Client: This site on interleukin-15 surrounds a small hydrophobic patch with aspartates and glutamates. How does a binder cover the patch while satisfying carboxylates that would otherwise sit comfortably in water?

The target is: MVLGTIDLCSCFSAGLPKTEANWVNVISDLKKIEDLIQSMHIDATLYTESDVHPSCKVTAMKCFLLELQVISLESGDASIHDTVENLIILANNSLSSNGNVTESGCKECEELEEKNIKEFLQSFVHIVQMFINTS

The starting design, a 72-residue minibinder, is: NEEEERREKFINRLERILPRLGRVERRLEGAIEALENGDYEAAYRAAQAAEFISELAQFGLARVIRDIEAAQ

Here is the predicted structure of the unmutated complex.
Amino acid sequence: MVLGTIDLCSCFSAGLPKTEANWVNVISDLKKIEDLIQSMHIDATLYTESDVHPSCKVTAMKCFLLELQVISLESGDASIHDTVENLIILANNSLSSNGNVTESGCKECEELEEKNIKEFLQSFVHIVQMFINTS
Amino acid sequence: NEEEERREKFINRLERILPRLGRVERRLEGAIEALENGDYEAAYRAAQAAEFISELAQFGLARVIRDIEAAQ
């Protein structure tokens, strides 16, 4: 963990633990994607887990990340693509930092109901808040 | 009963994969239409989406097959 760069960075998350800072930046990326989609006509539906149990948060996050890539490809937009790529990097780095977490009894992605993009992104924000609140 | 509940879960998983295959079909139709209009960029994007969605459906199907085999 590099703490000495905080004064040289204009990022407000620089004072947070690396894992929590990554999840805060994921929230920012999700909000940017939400704003960008509003001007677009994308009719995709995504596997979306509502009411994620904390013991399955890693399994659920992996499904959210896969479905987010569907949005990126369906949009055909460079800004969405770059934002999704950054988000996935941040999320994967945070998941790796927490070590090897094994979860059992969790839903597979194809067990999940499909929701529209707005509902999907809203649920995505909620699971990220769970990661922030439980880290 | 547990066996009936397990079978219903397998059915539901397959039923949630079906719409994904329908989306693949629609993206392929869109790619064909784009090629008929000479729009190679649109065809490329539609084909890429179809490819990725197909891959996700394949993984889901493989998991269902694995779990059905384990239940026998």

Consultant: It offers the acids arginines, many from its first helix, while F52, I53 and L56 on its second helix cover the patch. All the structures and binding effects we discuss are computed, not measured. Each trial alters the best design so far, which we call the parent.

Client: The binder's F52 rests against the target's Q69, V70 and L73. Could you check whether F52→Y gives the target a stronger partner?

Consultant: Yes, a stronger one is predicted, and it becomes the parent. The ring keeps its contacts and adds a hydrogen bond to the backbone of target L66, which probably explains the gain.

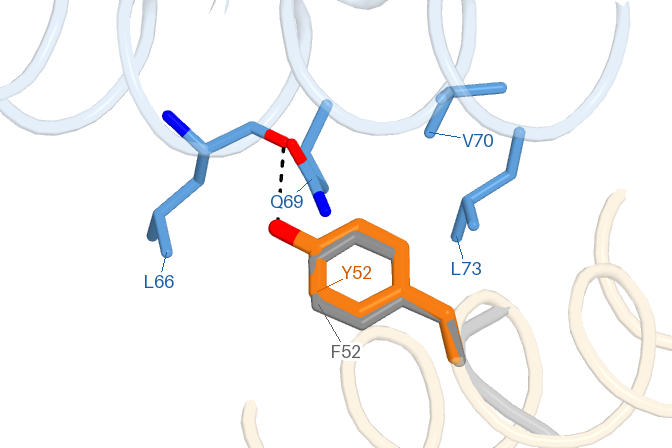
F52→Y beside target L66, Q69, V70 and L73, with the old side chain gray, the new one orange and target residues blue. Only one of the repeated predictions is pictured each time, with dashes for its possible hydrogen bonds; a bond that most other predictions lack is treated as absent in the text.

Client: Binder P19 grazes target E114, and binder I53 lies against target V70. True or false: P19→I with I53→L binds less tightly.

Consultant: True in the prediction, so the parent stays. Both new residues keep similar contacts, but binder R20 loses its bonds to target T45 and E114. The cost may be indirect, and neither replacement can be singled out.

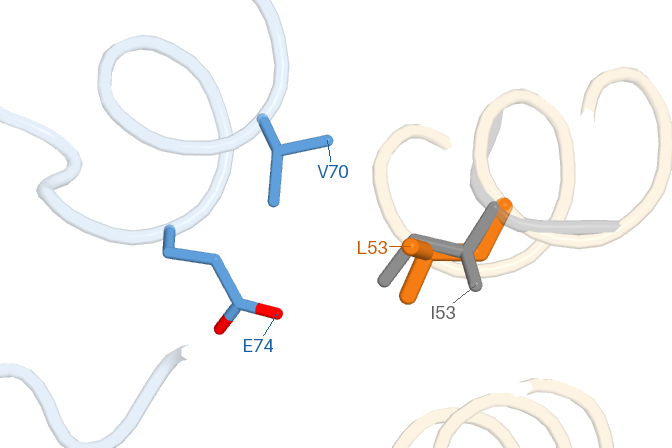
I53→L near target V70 and E74.

Client: G60, on the binder's second helix, hardly reaches target E110. Does G60→S make the binder stick better?

Consultant: No, predicted binding stays roughly where it was, and the parent is unchanged. Serine hydrogen-bonds to E110, but losses elsewhere, including binder R23's salt bridge to target E74, may offset that.

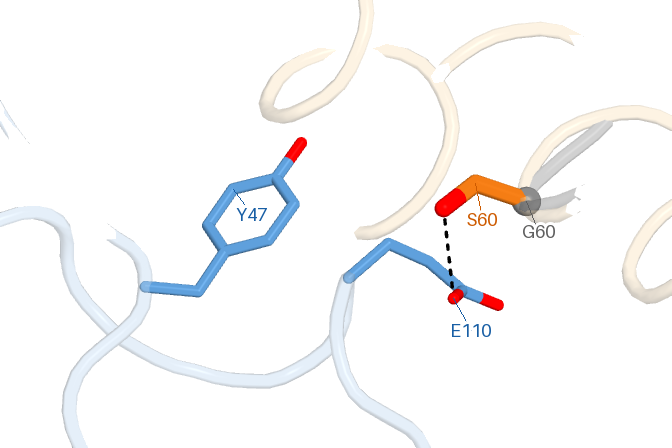
G60→S near target Y47 and E110.

Client: Binder R23 pairs with the target's D43 and E74 and touches its A44. If we make R23→L, do we lose affinity?

Consultant: Yes, predicted affinity falls. Leucine still touches A44 but cannot pair with acids. Binder R26 and R27 pick up D43, apparently without making up the loss.

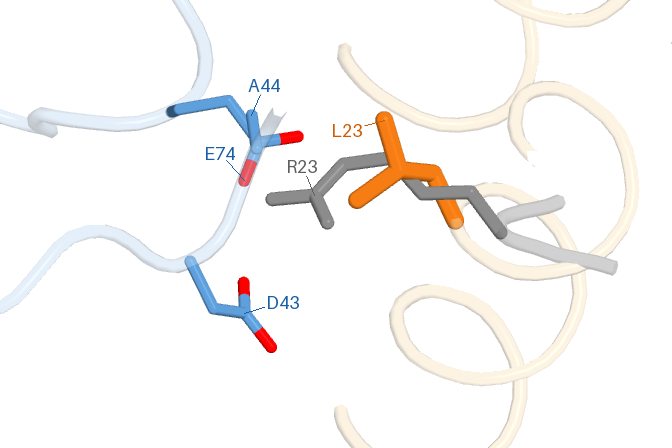
R23→L near target D43, A44 and E74.

Client: Binder I17, L56 and R66 contact target E110, L66 and E108, respectively. Would I17→K, L56→A and R66→H, plus R23→K at that acid pair, make a stronger partner?

Consultant: No, a far weaker one is predicted, with no reliable bound arrangement. Reduced hydrophobic cover and disturbed charge pairing could both contribute.

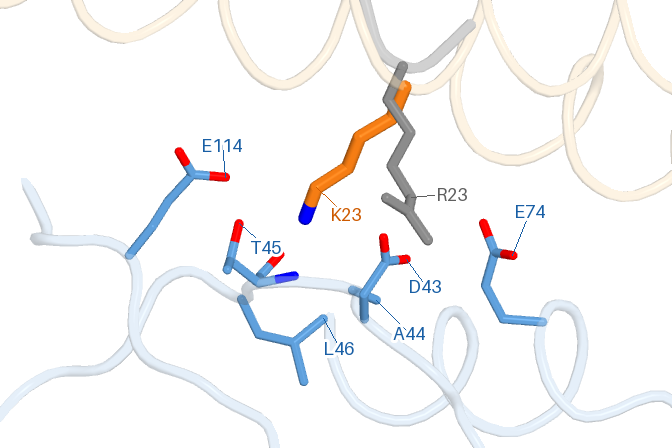
R23→K laid onto the earlier design's pose, near target D43, A44 and E74.

Client: Binder R63 forms salt bridges with target E108 and E110, a helical turn from G60. True or false: G60→A with R63→F binds less tightly.

Consultant: True, and the predicted drop is large. The binder cannot be placed with confidence. Putting an uncharged ring between carboxylates is a plausible cause, though the alanine may matter too.

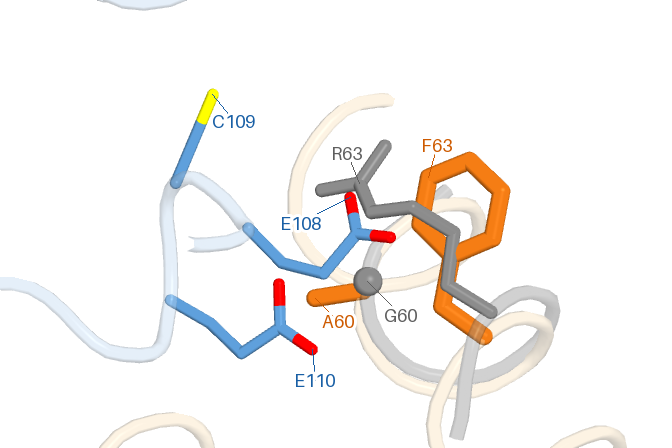
R63→F and G60→A near target E108, C109 and E110.

Client: Binder R63 and R66 both pair with target E108. Does R63→Y with R66→M improve binding?

Consultant: No, modelled binding is much worse, and the new contacts are uncertain. Both replacements remove positive charge, probably leaving this acidic stretch poorly matched.

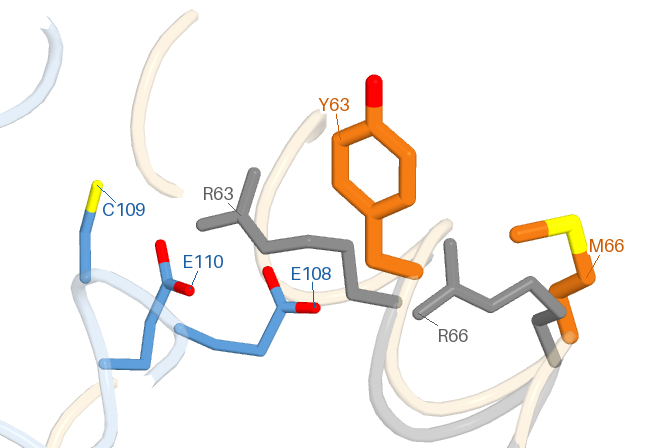
R63→Y and R66→M near target E108, C109 and E110.

Client: Binder R20 bridges the target's E67 and E114, lies against its Y47 and hydrogen-bonds to its T45 backbone. Do we lose affinity with R20→Y?

Consultant: Yes, predicted affinity falls sharply, and no dependable pose emerges. Tyrosine offers a flat surface and a hydroxyl, but presumably cannot replace arginine's combination of charge, reach and hydrogen-bond donors.

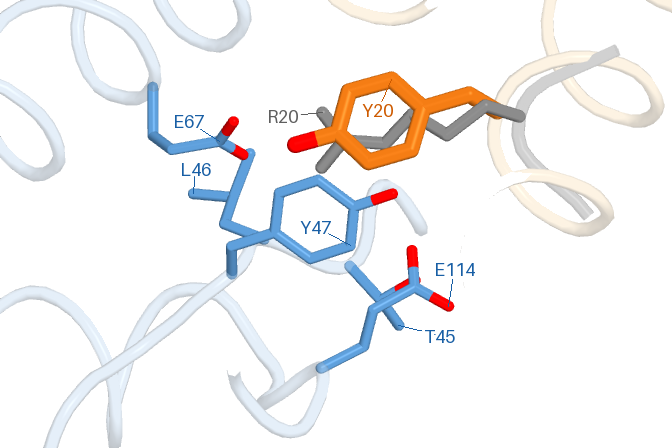
R20→Y laid onto the earlier design's pose, near target T45, Y47, E67 and E114.

Client: Back to binder P19, at the fringe of target E114. Does P19→A give a stronger partner?

Consultant: No, a weaker one is predicted. Alanine also just brushes E114, while nearby binder arginines gain some contacts and lose another. Alanine usually suits a helix better than proline, and the contacts do not explain this result.

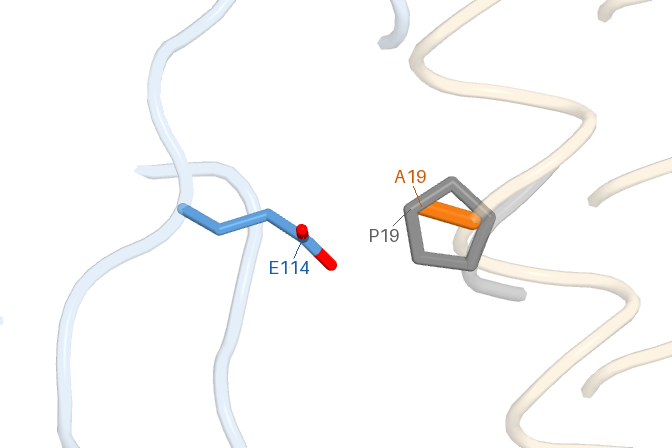
P19→A near target E114.

Client: True or false: R63→K, keeping the binder's charge beside target E108 and E110, binds less tightly.

Consultant: True, as modelled. Lysine retains the salt bridges but loses the packing against E108, while binder R13 loses its salt bridge to E110 and V64 its contact there. Arginine's shape seems to matter along with its charge.

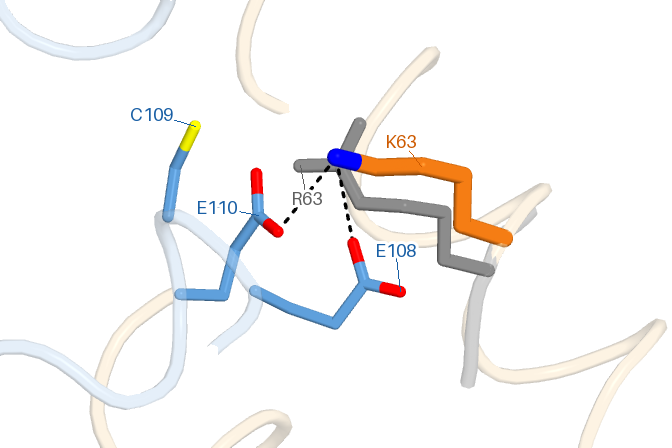
R63→K near target E108, C109 and E110.

Client: Binder G60 still scarcely meets target E110. Does G60→W make the binder stick better?

Consultant: No, predicted binding is far worse. Tryptophan reaches target Y47, C109 and E110, but binder R23 loses its salt bridges. The bulky ring may shift the binder, buying local contact at the expense of distant charge pairs.

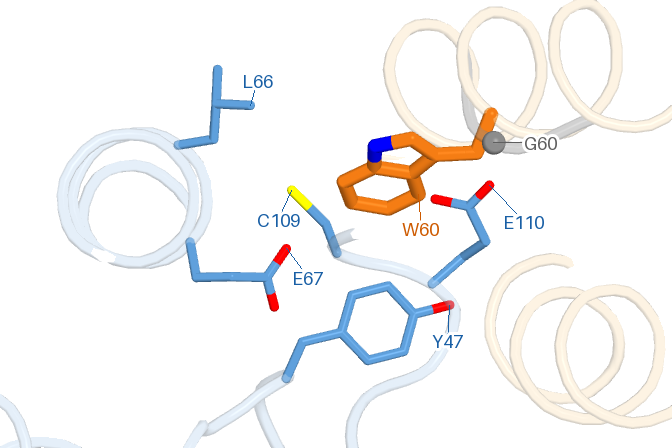
G60→W among target Y47, L66, E67, C109 and E110.

Client: Binder R16 contacts target Y47, E110, L112 and E113. Binder Q48 skims target L73, while I53 and V64 touch the target's V70 and E110. Do R16→E, Q48→M, I53→L and V64→T together cost affinity?

Consultant: Yes, a great deal in the prediction, leaving no trustworthy pose. Reversing a charge beside the target's glutamates suggests repulsion, but this trial does not isolate it.

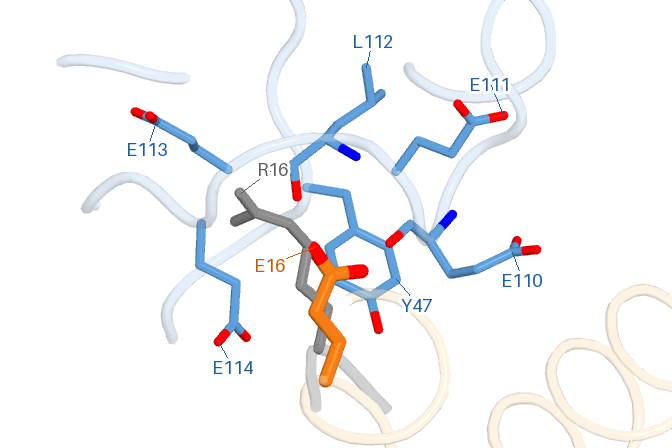
R16→E laid onto the earlier design's pose, near target Y47 and E110 through E114.

Client: Could you check whether R23→N, at the binder position pairing with target D43 and E74, makes a stronger partner?

Consultant: It makes a much weaker one, as computed. Asparagine hydrogen-bonds to E74, but the salt bridges disappear. As with leucine, a shorter, neutral side chain seems unable to serve both acids.

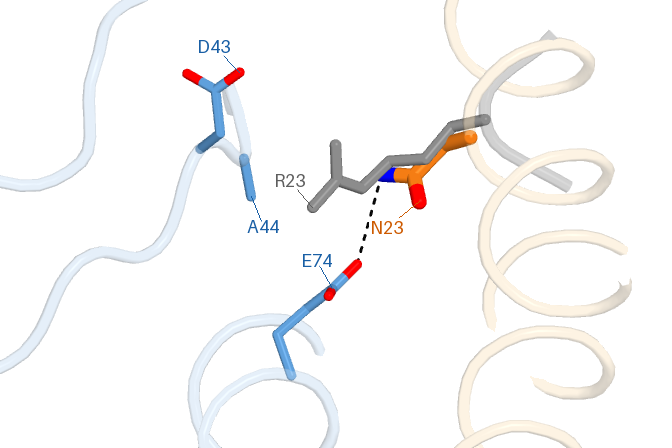
R23→N near target D43, A44 and E74.

Client: Binder P19 is only just in contact with target E114, and binder R45 leans on target G76. True or false: P19→R with R45→N binds less tightly.

Consultant: False; it is predicted to bind more tightly, and both replacements enter the parent. R19 takes over the E114 salt bridge from R20, N45 makes no lasting contact, and binder A49 now meets target L73. The new charge pair is an appealing explanation, though the credit cannot be divided.

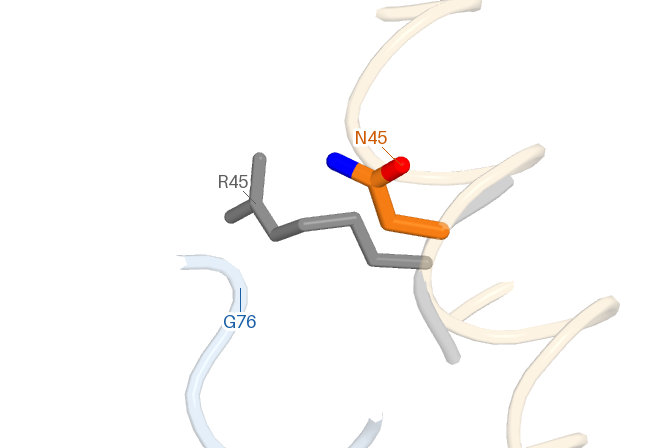
R45→N near target G76.

Client: Binder R13 pairs with target E110 and E111, and R23 with target D43 and E74. Binder I17 and L56 touch target E110 and L66. Do R13→K, I17→F, R23→K and L56→V improve binding?

Consultant: No, modelled binding is far worse, with no credible placement. Net charge is unchanged, so altered shape or hydrogen bonding is the likelier problem.

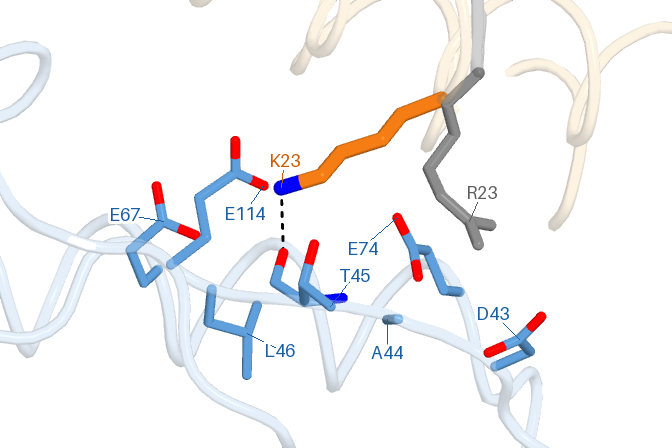
R23→K near target D43, A44, E67 and E74.

Client: Binder V24 has no stable target contact. R27 pairs with target E74, Q48 rests on target L73, and G60 grazes target E110. If we make V24→A, R27→K, Q48→E and G60→S, do we lose affinity?

Consultant: No, we gain it in the prediction, and all four carry forward. K27 and E48 preserve the old contacts, A24 stays off the target, and S60 hydrogen-bonds to E110. Serine alone made little difference in an earlier parent, so the gain may depend on the other replacements or the changed setting.

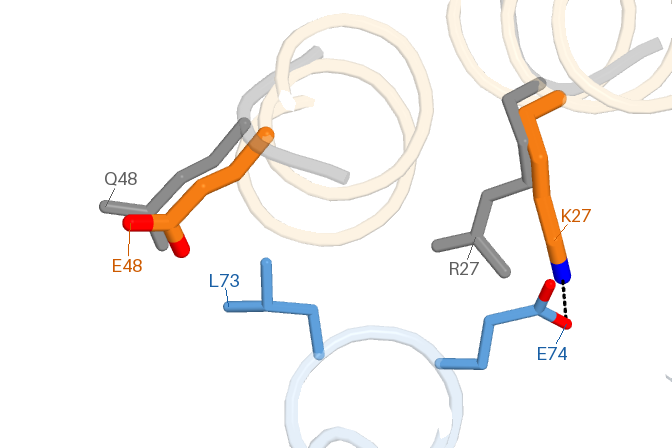
R27→K and Q48→E near target L73 and E74.

Client: Binder I53 now sits against both V70 and E74 of the target. Does I53→K give a stronger partner?

Consultant: No, a far weaker one is predicted. Lysine forms a salt bridge with E74 but abandons V70, and binder R23 rearranges. Hydrophobic cover probably matters more here than another charge at an acid that already has partners.

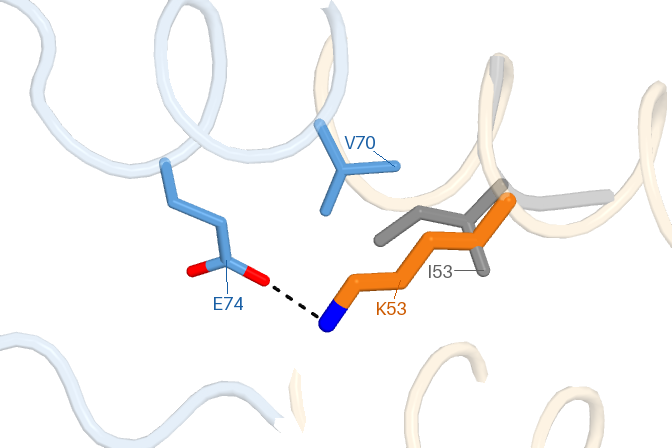
I53→K near target V70 and E74.

Client: Binder R16 hydrogen-bonds to target Y47, E110 and L112. R19 pairs with target E114, R23 with target D43 and E74, and A49 touches target L73. True or false: R16→Y, R19→Y, R23→W and A49→V together bind less tightly.

Consultant: True, by a wide predicted margin, and the bound geometry is unresolved. Trading arginines for aromatic rings likely strips the acids of partners, though no single replacement can be blamed.

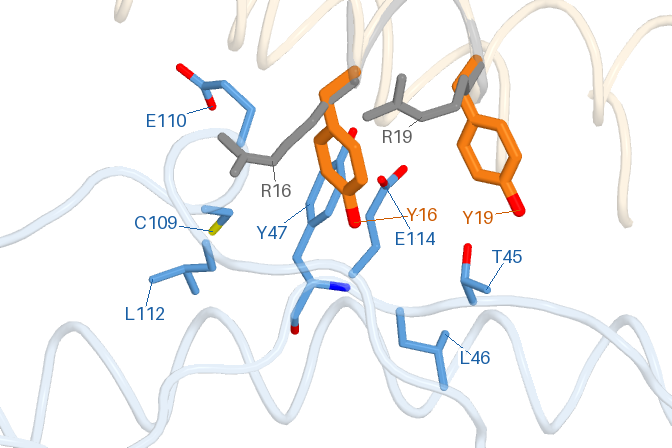
R16→Y and R19→Y laid onto the earlier design's pose, near target Y47, E110, L112 and E114.

Client: Which design comes out best overall?

Consultant: The one carrying F52→Y, P19→R, R45→N, V24→A, R27→K, Q48→E and G60→S. It is predicted to bind far better than the start, with a confidently modelled interface.

Its sequence is: NEEEERREKFINRLERILRRLGRAERKLEGAIEALENGDYEAAYNAAEAAEYISELAQFSLARVIRDIEAAQ

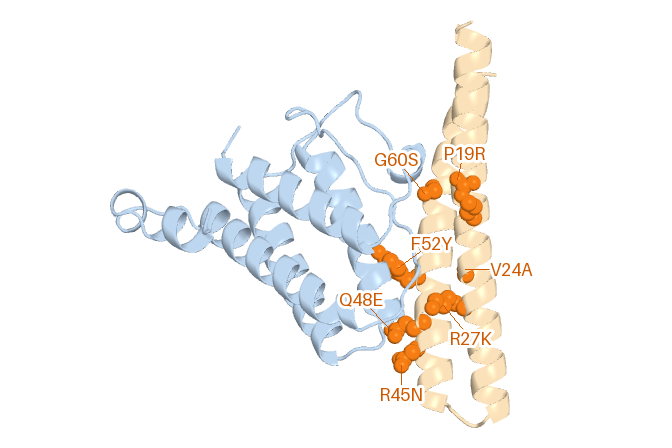
The final complex, with the target pale blue, the binder pale orange and side chains that differ from the start as orange spheres.

Client: So what does this target want from a binder?

Consultant: The predictions favor long, positive side chains facing its acids. The clearest cases are binder R20 at target E67 and Y47, R23 at target D43 and E74, and R63 at target E108 and E110, where even lysine falls short. Binder R13, R16, R19 and K27 extend that network, although none is tested alone.

Over the target's L66, V70 and L73, they favor hydrophobic cover from binder Y52, I53 and L56, with tyrosine adding a hydrogen bond. At binder position 60, they favor something small, such as glycine or serine. They argue against bulk there, against neutral replacements for the central arginines, and against trading the hydrophobic contact at 53 for another salt bridge.